Client: The target is an ART-PolyVal-like domain-containing protein from Phyllobacteriaceae: MSESDNIVIGYHGSYREITQFSALRYEGVGGIYFTLAADVAWSYAKDAYIDEDNVPTVMTASLRIRKPFPMTGIESQELTIERIAELKAQGYDAVYGMTAPGEEVVEVAVFDPDQIEITAVEARSEPEPSLPRF

The starting design is a 77-residue minibinder: SLKKIRIDAEANGKKVVVVIDAKGMKILEDGKEVKRKLLRFKLRKVLQVPSDDLAELIKKVMRNVYGKKARVRVELQ

How does it sit?

Consultant: Structures and binding changes here are all computed, not measured. The binder's first helix lies across the target, with Phe41 against target Tyr44, Asp47 and Ala48, and Gln48 bonded backbone to backbone with target Ser22. In the following loop, Val49 covers target Ile18, and Pro50 meets target Gln20, Phe21 and Ser22. The second helix reaches target Ile50 and Asp51.

Client: Each round changes the best binder so far, the parent sequence. What's the binding verdict on K3Y+K45Q?

Consultant: Very favorable: much stronger predicted binding, so both changes enter the parent sequence. Loop residue Lys3 has no steady contact, while tyrosine grazes target Glu27. In the first helix, Gln45 keeps lysine's hydrogen bond to the target's Gly13 backbone but gives up His12 and Tyr15. Binder Lys42 gains a bond to the target's Asp47 backbone. These modest shifts don't explain so large a gain.

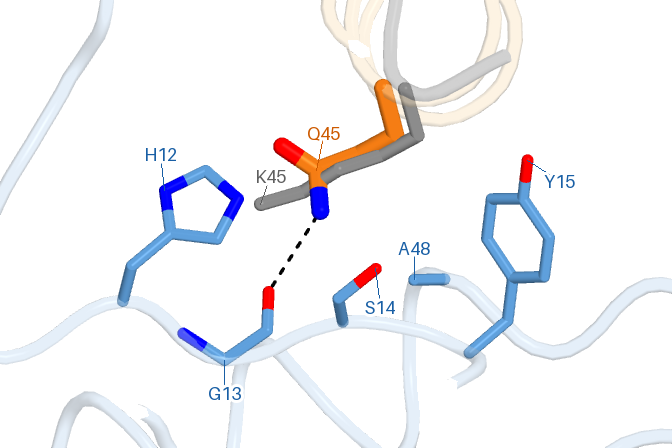
K45Q near target His12, Gly13 and Ala48, with the old side chain gray, the new one orange and target residues blue. Each close-up shows one of several predicted models, with close polar atoms joined by dashes; only those that persist from model to model count as bonds in the text.

Client: What is the expected binding outcome of L2D+Q48S+L57F?

Consultant: Probably much diminished binding. Asp2 puts a negative charge beside target Glu27, and the shorter Ser48 loses glutamine's hydrogen bond to the target's Tyr33 backbone. Either could outweigh Phe57's closer packing from the second helix onto target Tyr15.

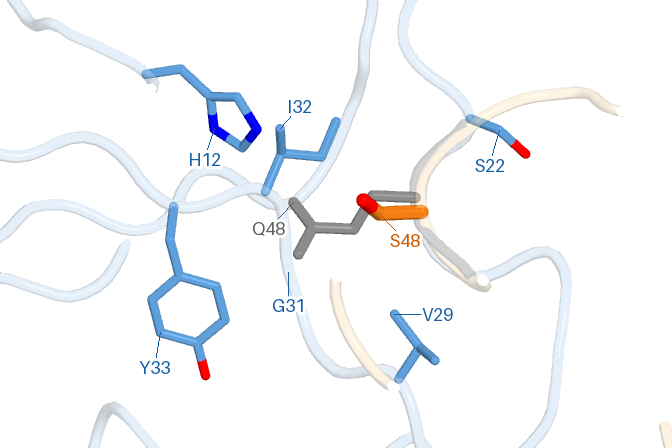
Q48S with target Ser22 and Tyr33.

Client: Might the L2P+R44Y variant be expected to bind the target more poorly?

Consultant: Yes, poorer binding is expected. Pro2 sits closer to target Glu27 than leucine does. In the first helix, Tyr44 rests on target Gly28 and Val29 but lacks arginine's bond to the target's Gln77 backbone. Arginine's long, flexible reach may suit that spot better.

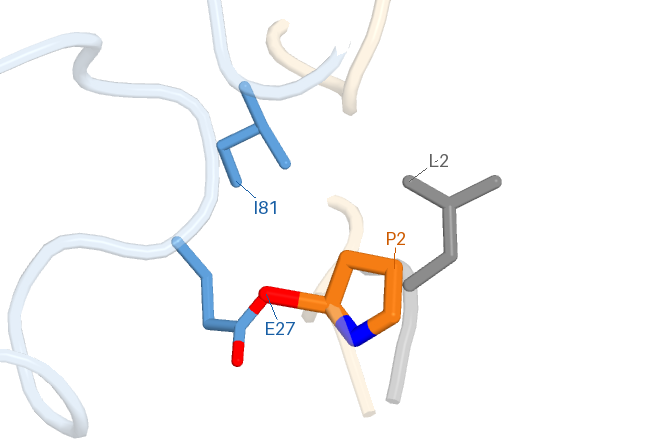
L2P with target Glu27 and Ile81.

Client: What's the verdict on L2P+Q48R?

Consultant: Unfavorable: weaker predicted binding. Pro2 only brushes target Arg25. Arg48 trades glutamine's bond to the target's Tyr33 backbone for packing on that residue and bonds to the Gly30 and Gly31 backbones. That looks useful, so proline, shared with the previous round, may be the liability, though neither round isolates it.

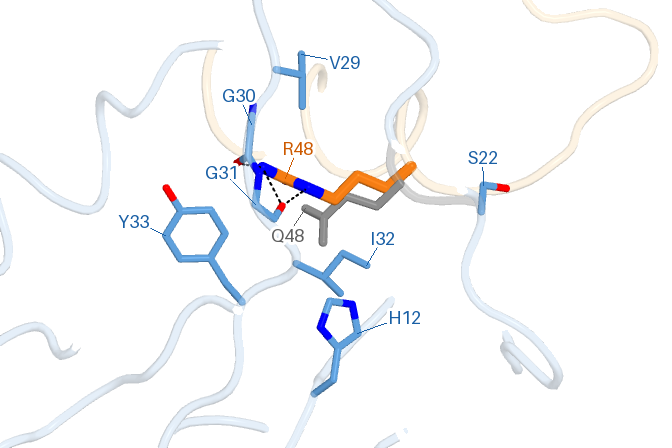
Q48R with target Gly30, Gly31 and Tyr33.

Client: What outcome is expected of Q45E+V49A+V61N?

Consultant: Probably far weaker binding. Glu45 bonds to target His12 and Ser14 in place of Gly13. Ala49 finds a backbone bond to target Arg25 but leaves Ile18, and Asn61, in the second helix, sets a polar group against target Ile50. Binder Val46 also loses target Tyr15. Poorer greasy packing may outweigh the new hydrogen bonds.

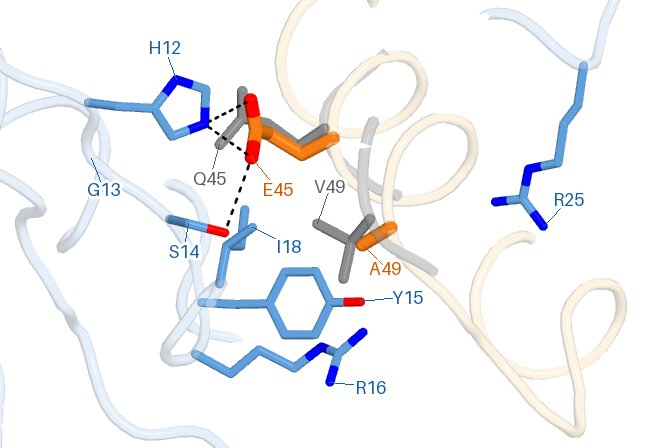
Q45E+V49A with target His12, Ser14, Ile18 and Arg25.

Client: Might R44Y+Q48R bind more poorly?

Consultant: Yes, that is the prediction. Arg48 reaches the target's Gly31 backbone and lies against Tyr26 and Tyr33, and binder Arg40 gains a salt bridge to target Glu78. But Tyr44, now on target Val29 and Glu78, again forfeits the Gln77 bond, and binder Pro50 slips off target Ser22. The tyrosine is a recurring suspect.

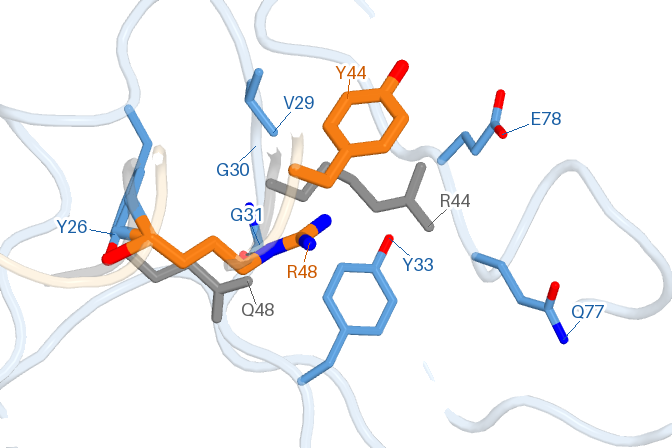
Q48R+R44Y with target Gly31, Tyr33, Gln77 and Glu78.

Client: What's the binding verdict on K23P+K42R+R44I?

Consultant: Very unfavorable: much weaker predicted binding, with no reliable placement of the binder. In the parent sequence, loop residue Lys23 skims target Thr80 and Glu82, Lys42 bonds to the target's Asp47 and Tyr49 backbones, and Arg44 to Gln77's. Isoleucine cannot make that side-chain bond, but the cause remains uncertain.

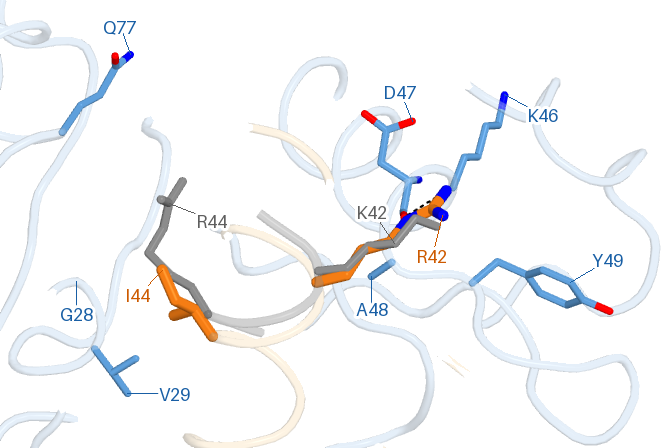
K42R+R44I with target Asp47, Tyr49 and Gln77.

Client: What is the expected outcome of F41R+V46I+Q48D?

Consultant: Probably greatly diminished binding, and the docking is too uncertain to read new contacts. All are first-helix positions. Arginine replaces the ring lying on target Tyr44, isoleucine adds bulk by target Tyr15, and aspartate may be too short for the target's Tyr33 backbone.

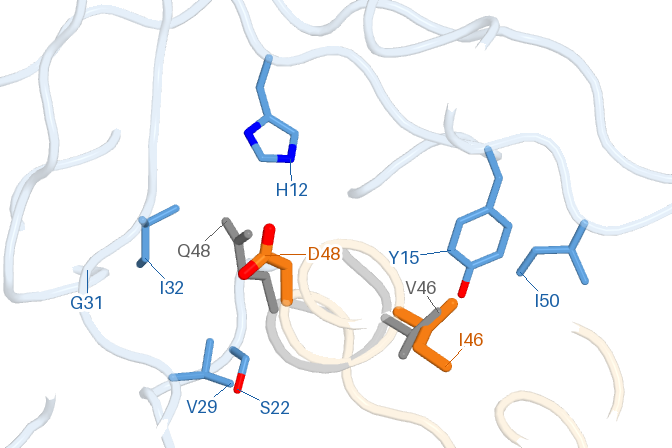
Q48D+V46I with target Tyr15, Ser22 and Gly31.

Client: Might K4E+D21N+L54M bind more poorly?

Consultant: Yes, poorer binding is expected. Loop residue Asn21 keeps aspartate's backbone bond with target Gly28. Positions 4, in the first strand, and 54, in the second helix, have no steady contact in the parent sequence; now Glu4 grazes target Tyr26 and Met54 leans on it. The contacts don't account for the decline.

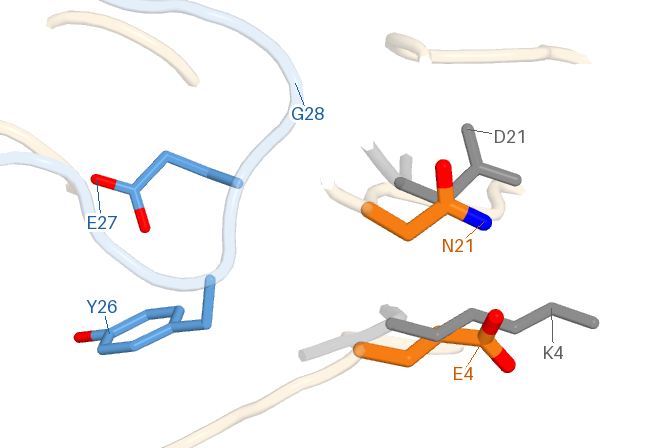
D21N+K4E with target Tyr26, Glu27 and Gly28.

Client: What's the verdict on L2Q+F41I+Q48E?

Consultant: Very unfavorable: far weaker modelled binding. Gln2 merely brushes target Arg25. Ile41 keeps target Tyr44 but loses Asp47 and Ala48, suggesting that this patch needs phenylalanine's broad face. Glu48 bonds to target His12 instead of the Tyr33 backbone.

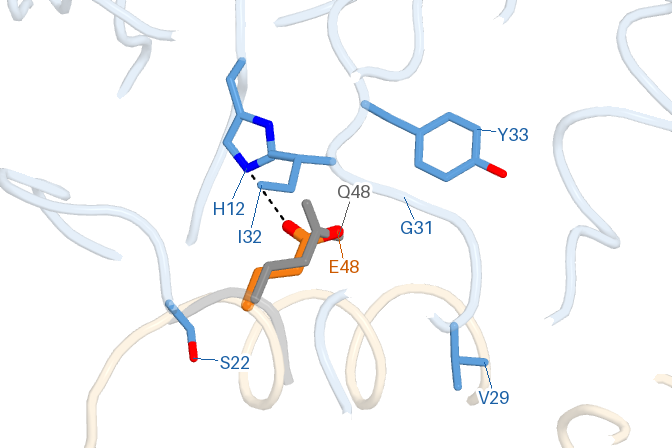
Q48E with target His12, Ser22 and Tyr33.

Client: What outcome is expected of Q48H+P50A?

Consultant: Probably much diminished binding. His48 rests on target Ile32 without the Tyr33 bond. Ala50 retains target Ser22 but loses Gln20, Phe21 and a backbone bond to Arg16. Proline's ring plausibly both fills this spot and stiffens the binder's loop.

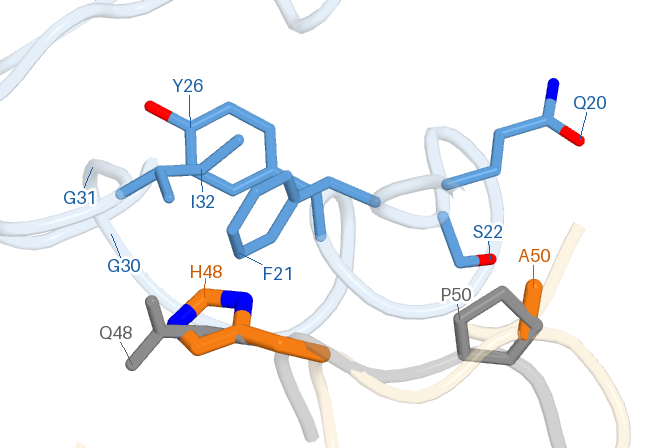
Q48H+P50A with target Gln20, Phe21, Ser22 and Ile32.

Client: Might F41Y+L47F+P50A bind more poorly?

Consultant: Yes, far poorer binding is expected. Tyr41 adds a bond to the target's Tyr44 backbone but loses Ala48. Phe47, in the same helix, keeps target Val29 and loses Tyr26. Ala50 holds only target Gln20, and binder Asn64 drops its bond to target Ile50. Packing thins at every changed position, which may explain the loss.

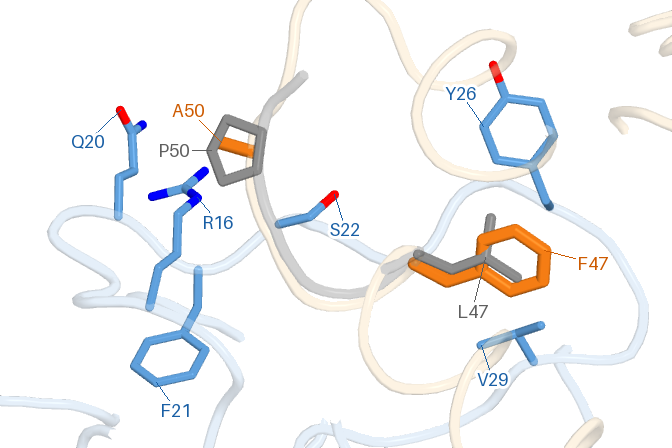
P50A+L47F with target Gln20, Phe21, Tyr26 and Val29.

Client: What's the binding verdict on F41R+Q48D+N64Q?

Consultant: Very unfavorable: much weaker predicted binding, without a trustworthy binding position. Gln64 lengthens a second-helix side chain that bonds to the target's Ile50 backbone. F41R and Q48D also appear together in an earlier uncertain complex, which casts suspicion on the pair without separating them.

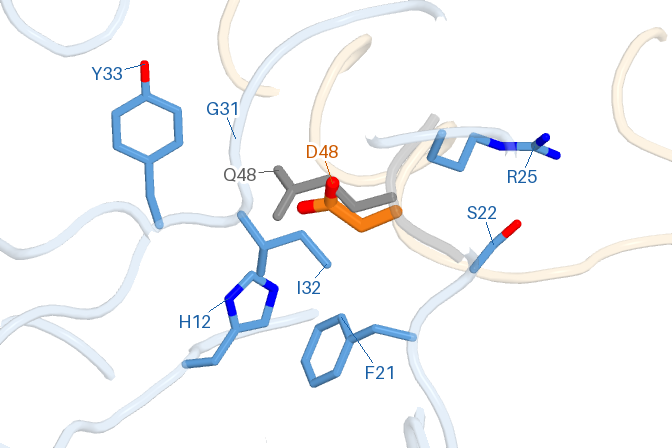
Q48D with target Ser22, Gly31 and Tyr33.

Client: What is the expected outcome of L38D+Q45S+V49H?

Consultant: Probably far weaker binding. His49 keeps target Ile18, adds Phe21 and bonds to His12. However, first-helix Asp38 abandons leucine's packing on target Asp47, perhaps through charge repulsion, and Ser45 seems too short to keep the bond to target Gly13.

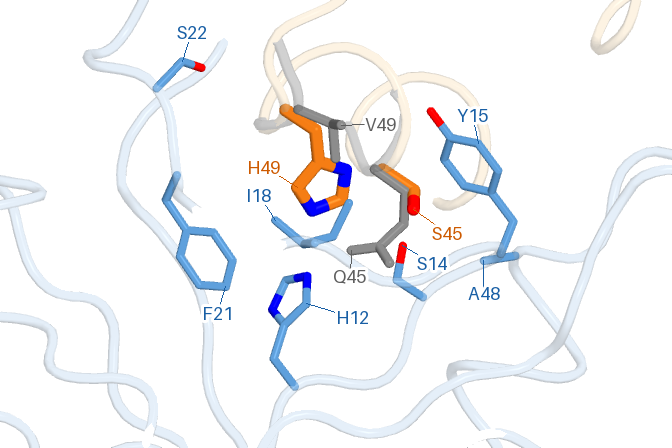
V49H+Q45S with target His12, Gly13, Ile18 and Ala48 is not fully framed.

Client: Might Q48R+V49E+S51H bind more poorly?

Consultant: No; it should bind better, and all three changes join the parent sequence. Arg48 lies along target Leu24, Val29 and Tyr33 and bonds to the Gly30, Gly31 and Gln77 backbones, whose carbonyls suit its positive tip. Glu49 keeps valine's contact with target Ile18 while adding bonds to His12 and Ser14. Loop residue Ser51 has no steady partner, whereas histidine both touches and hydrogen-bonds to target Tyr26. Binder Leu2 and Tyr3 also engage target Arg25, though a few contacts elsewhere lapse. Since Q48R loses with other partners, the credit belongs to the combination.

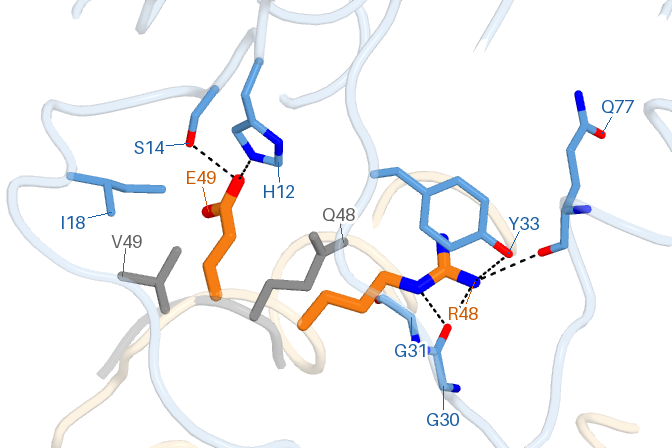
Q48R+V49E with target His12, Ser14, Gly30, Gly31 and Tyr33.

Client: What's the verdict on R40M+R44Y?

Consultant: Very unfavorable: much weaker predicted binding. In the parent sequence, first-helix Arg40 skims target Glu78, and Arg44 now rests on Val29 and Glu78. Neither replacement holds a steady contact, and binder Leu2 loses its packing too. Removing positive charge beside that glutamate may be costly.

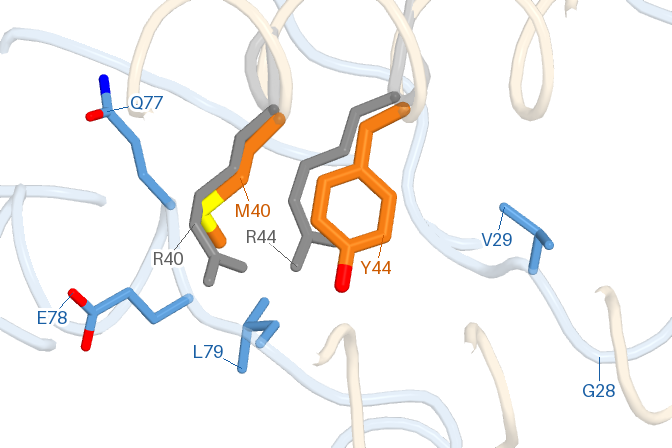
R44Y+R40M with target Val29, Gln77 and Glu78.

Client: What outcome is expected of I5M+R48W+H51M?

Consultant: Probably greatly diminished binding. First-strand Met5 stays on target Tyr26, as isoleucine does. Trp48 has only a backbone bond to target Ser22 in place of arginine's network, and Met51 leaves Tyr26. Binder Glu49 shifts from target His12 toward Tyr15 and Arg16. Greasy bulk seems a poor substitute for those polar contacts.

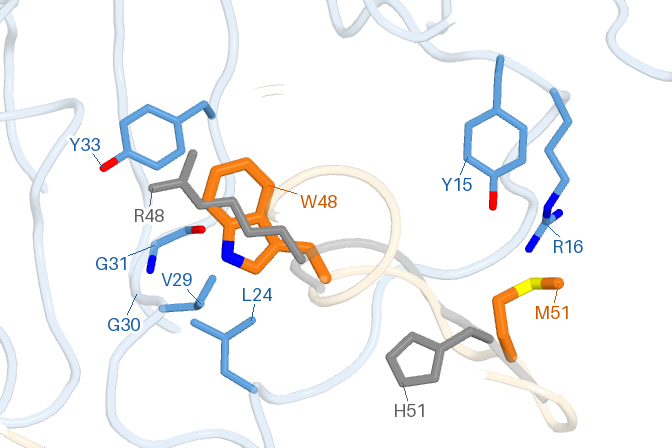
R48W+H51M with target Arg16, Gly30, Gly31 and Tyr33.

Client: Might K37F+H51D+N64Q bind more poorly?

Consultant: Yes, much poorer binding is expected. First-helix Phe37 only grazes target Phe134, where lysine has no steady contact, and Gln64 loosens from target Ile50. Asp51 gains a salt bridge to target Arg16 but leaves Tyr26, as does binder Tyr3. The new charge pair apparently cannot repay those losses.

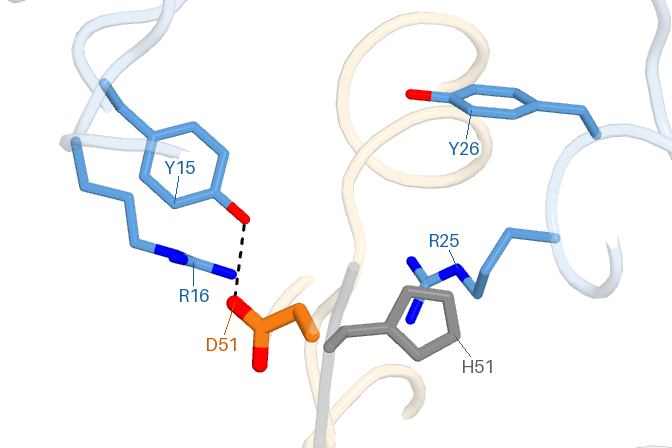
H51D with target Arg16, Arg25 and Tyr26.

Client: Which design is best overall?

Consultant: The one carrying K3Y+K45Q+Q48R+V49E+S51H, predicted to bind far better than the start, with a confidently modelled interface: SLYKIRIDAEANGKKVVVVIDAKGMKILEDGKEVKRKLLRFKLRQVLREPHDDLAELIKKVMRNVYGKKARVRVELQ

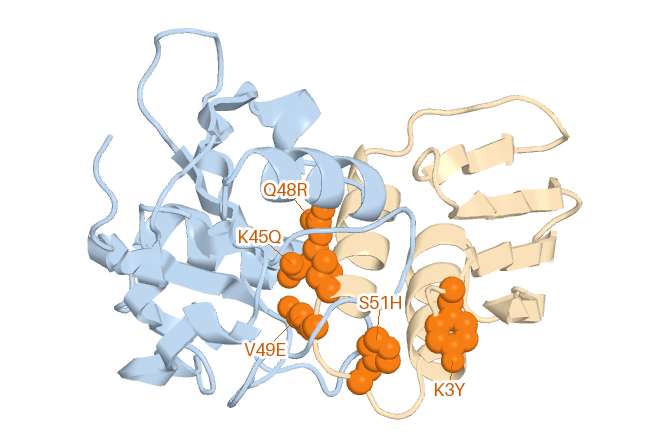
The whole final complex, target pale blue and binder pale orange, with side chains that differ from the start as orange spheres.

Client: What does this target want from a binder?

Consultant: The predictions favor a first helix with Leu38 and Phe41 covering the target's Tyr44 to Ala48 patch, Lys42 and Gln45 bonding to target backbone, and Arg44 beside target Glu78. They favor a long hydrogen-bond donor at 48, with arginine best when accompanied by Glu49, facing target His12 and Ser14, and His51, facing target Tyr26. Pro50 supplies compact packing, Leu2 and Tyr3 hold the target's Arg25 to Glu27 loop, and Val61 and Asn64 cover target Ile50.

They disfavor replacing Phe41, tyrosine at 44, short, acidic or aromatic residues at 48, alanine at 50, and acids near target Glu27 or Asp47. Every round combines changes, so these preferences are inferences about individual positions.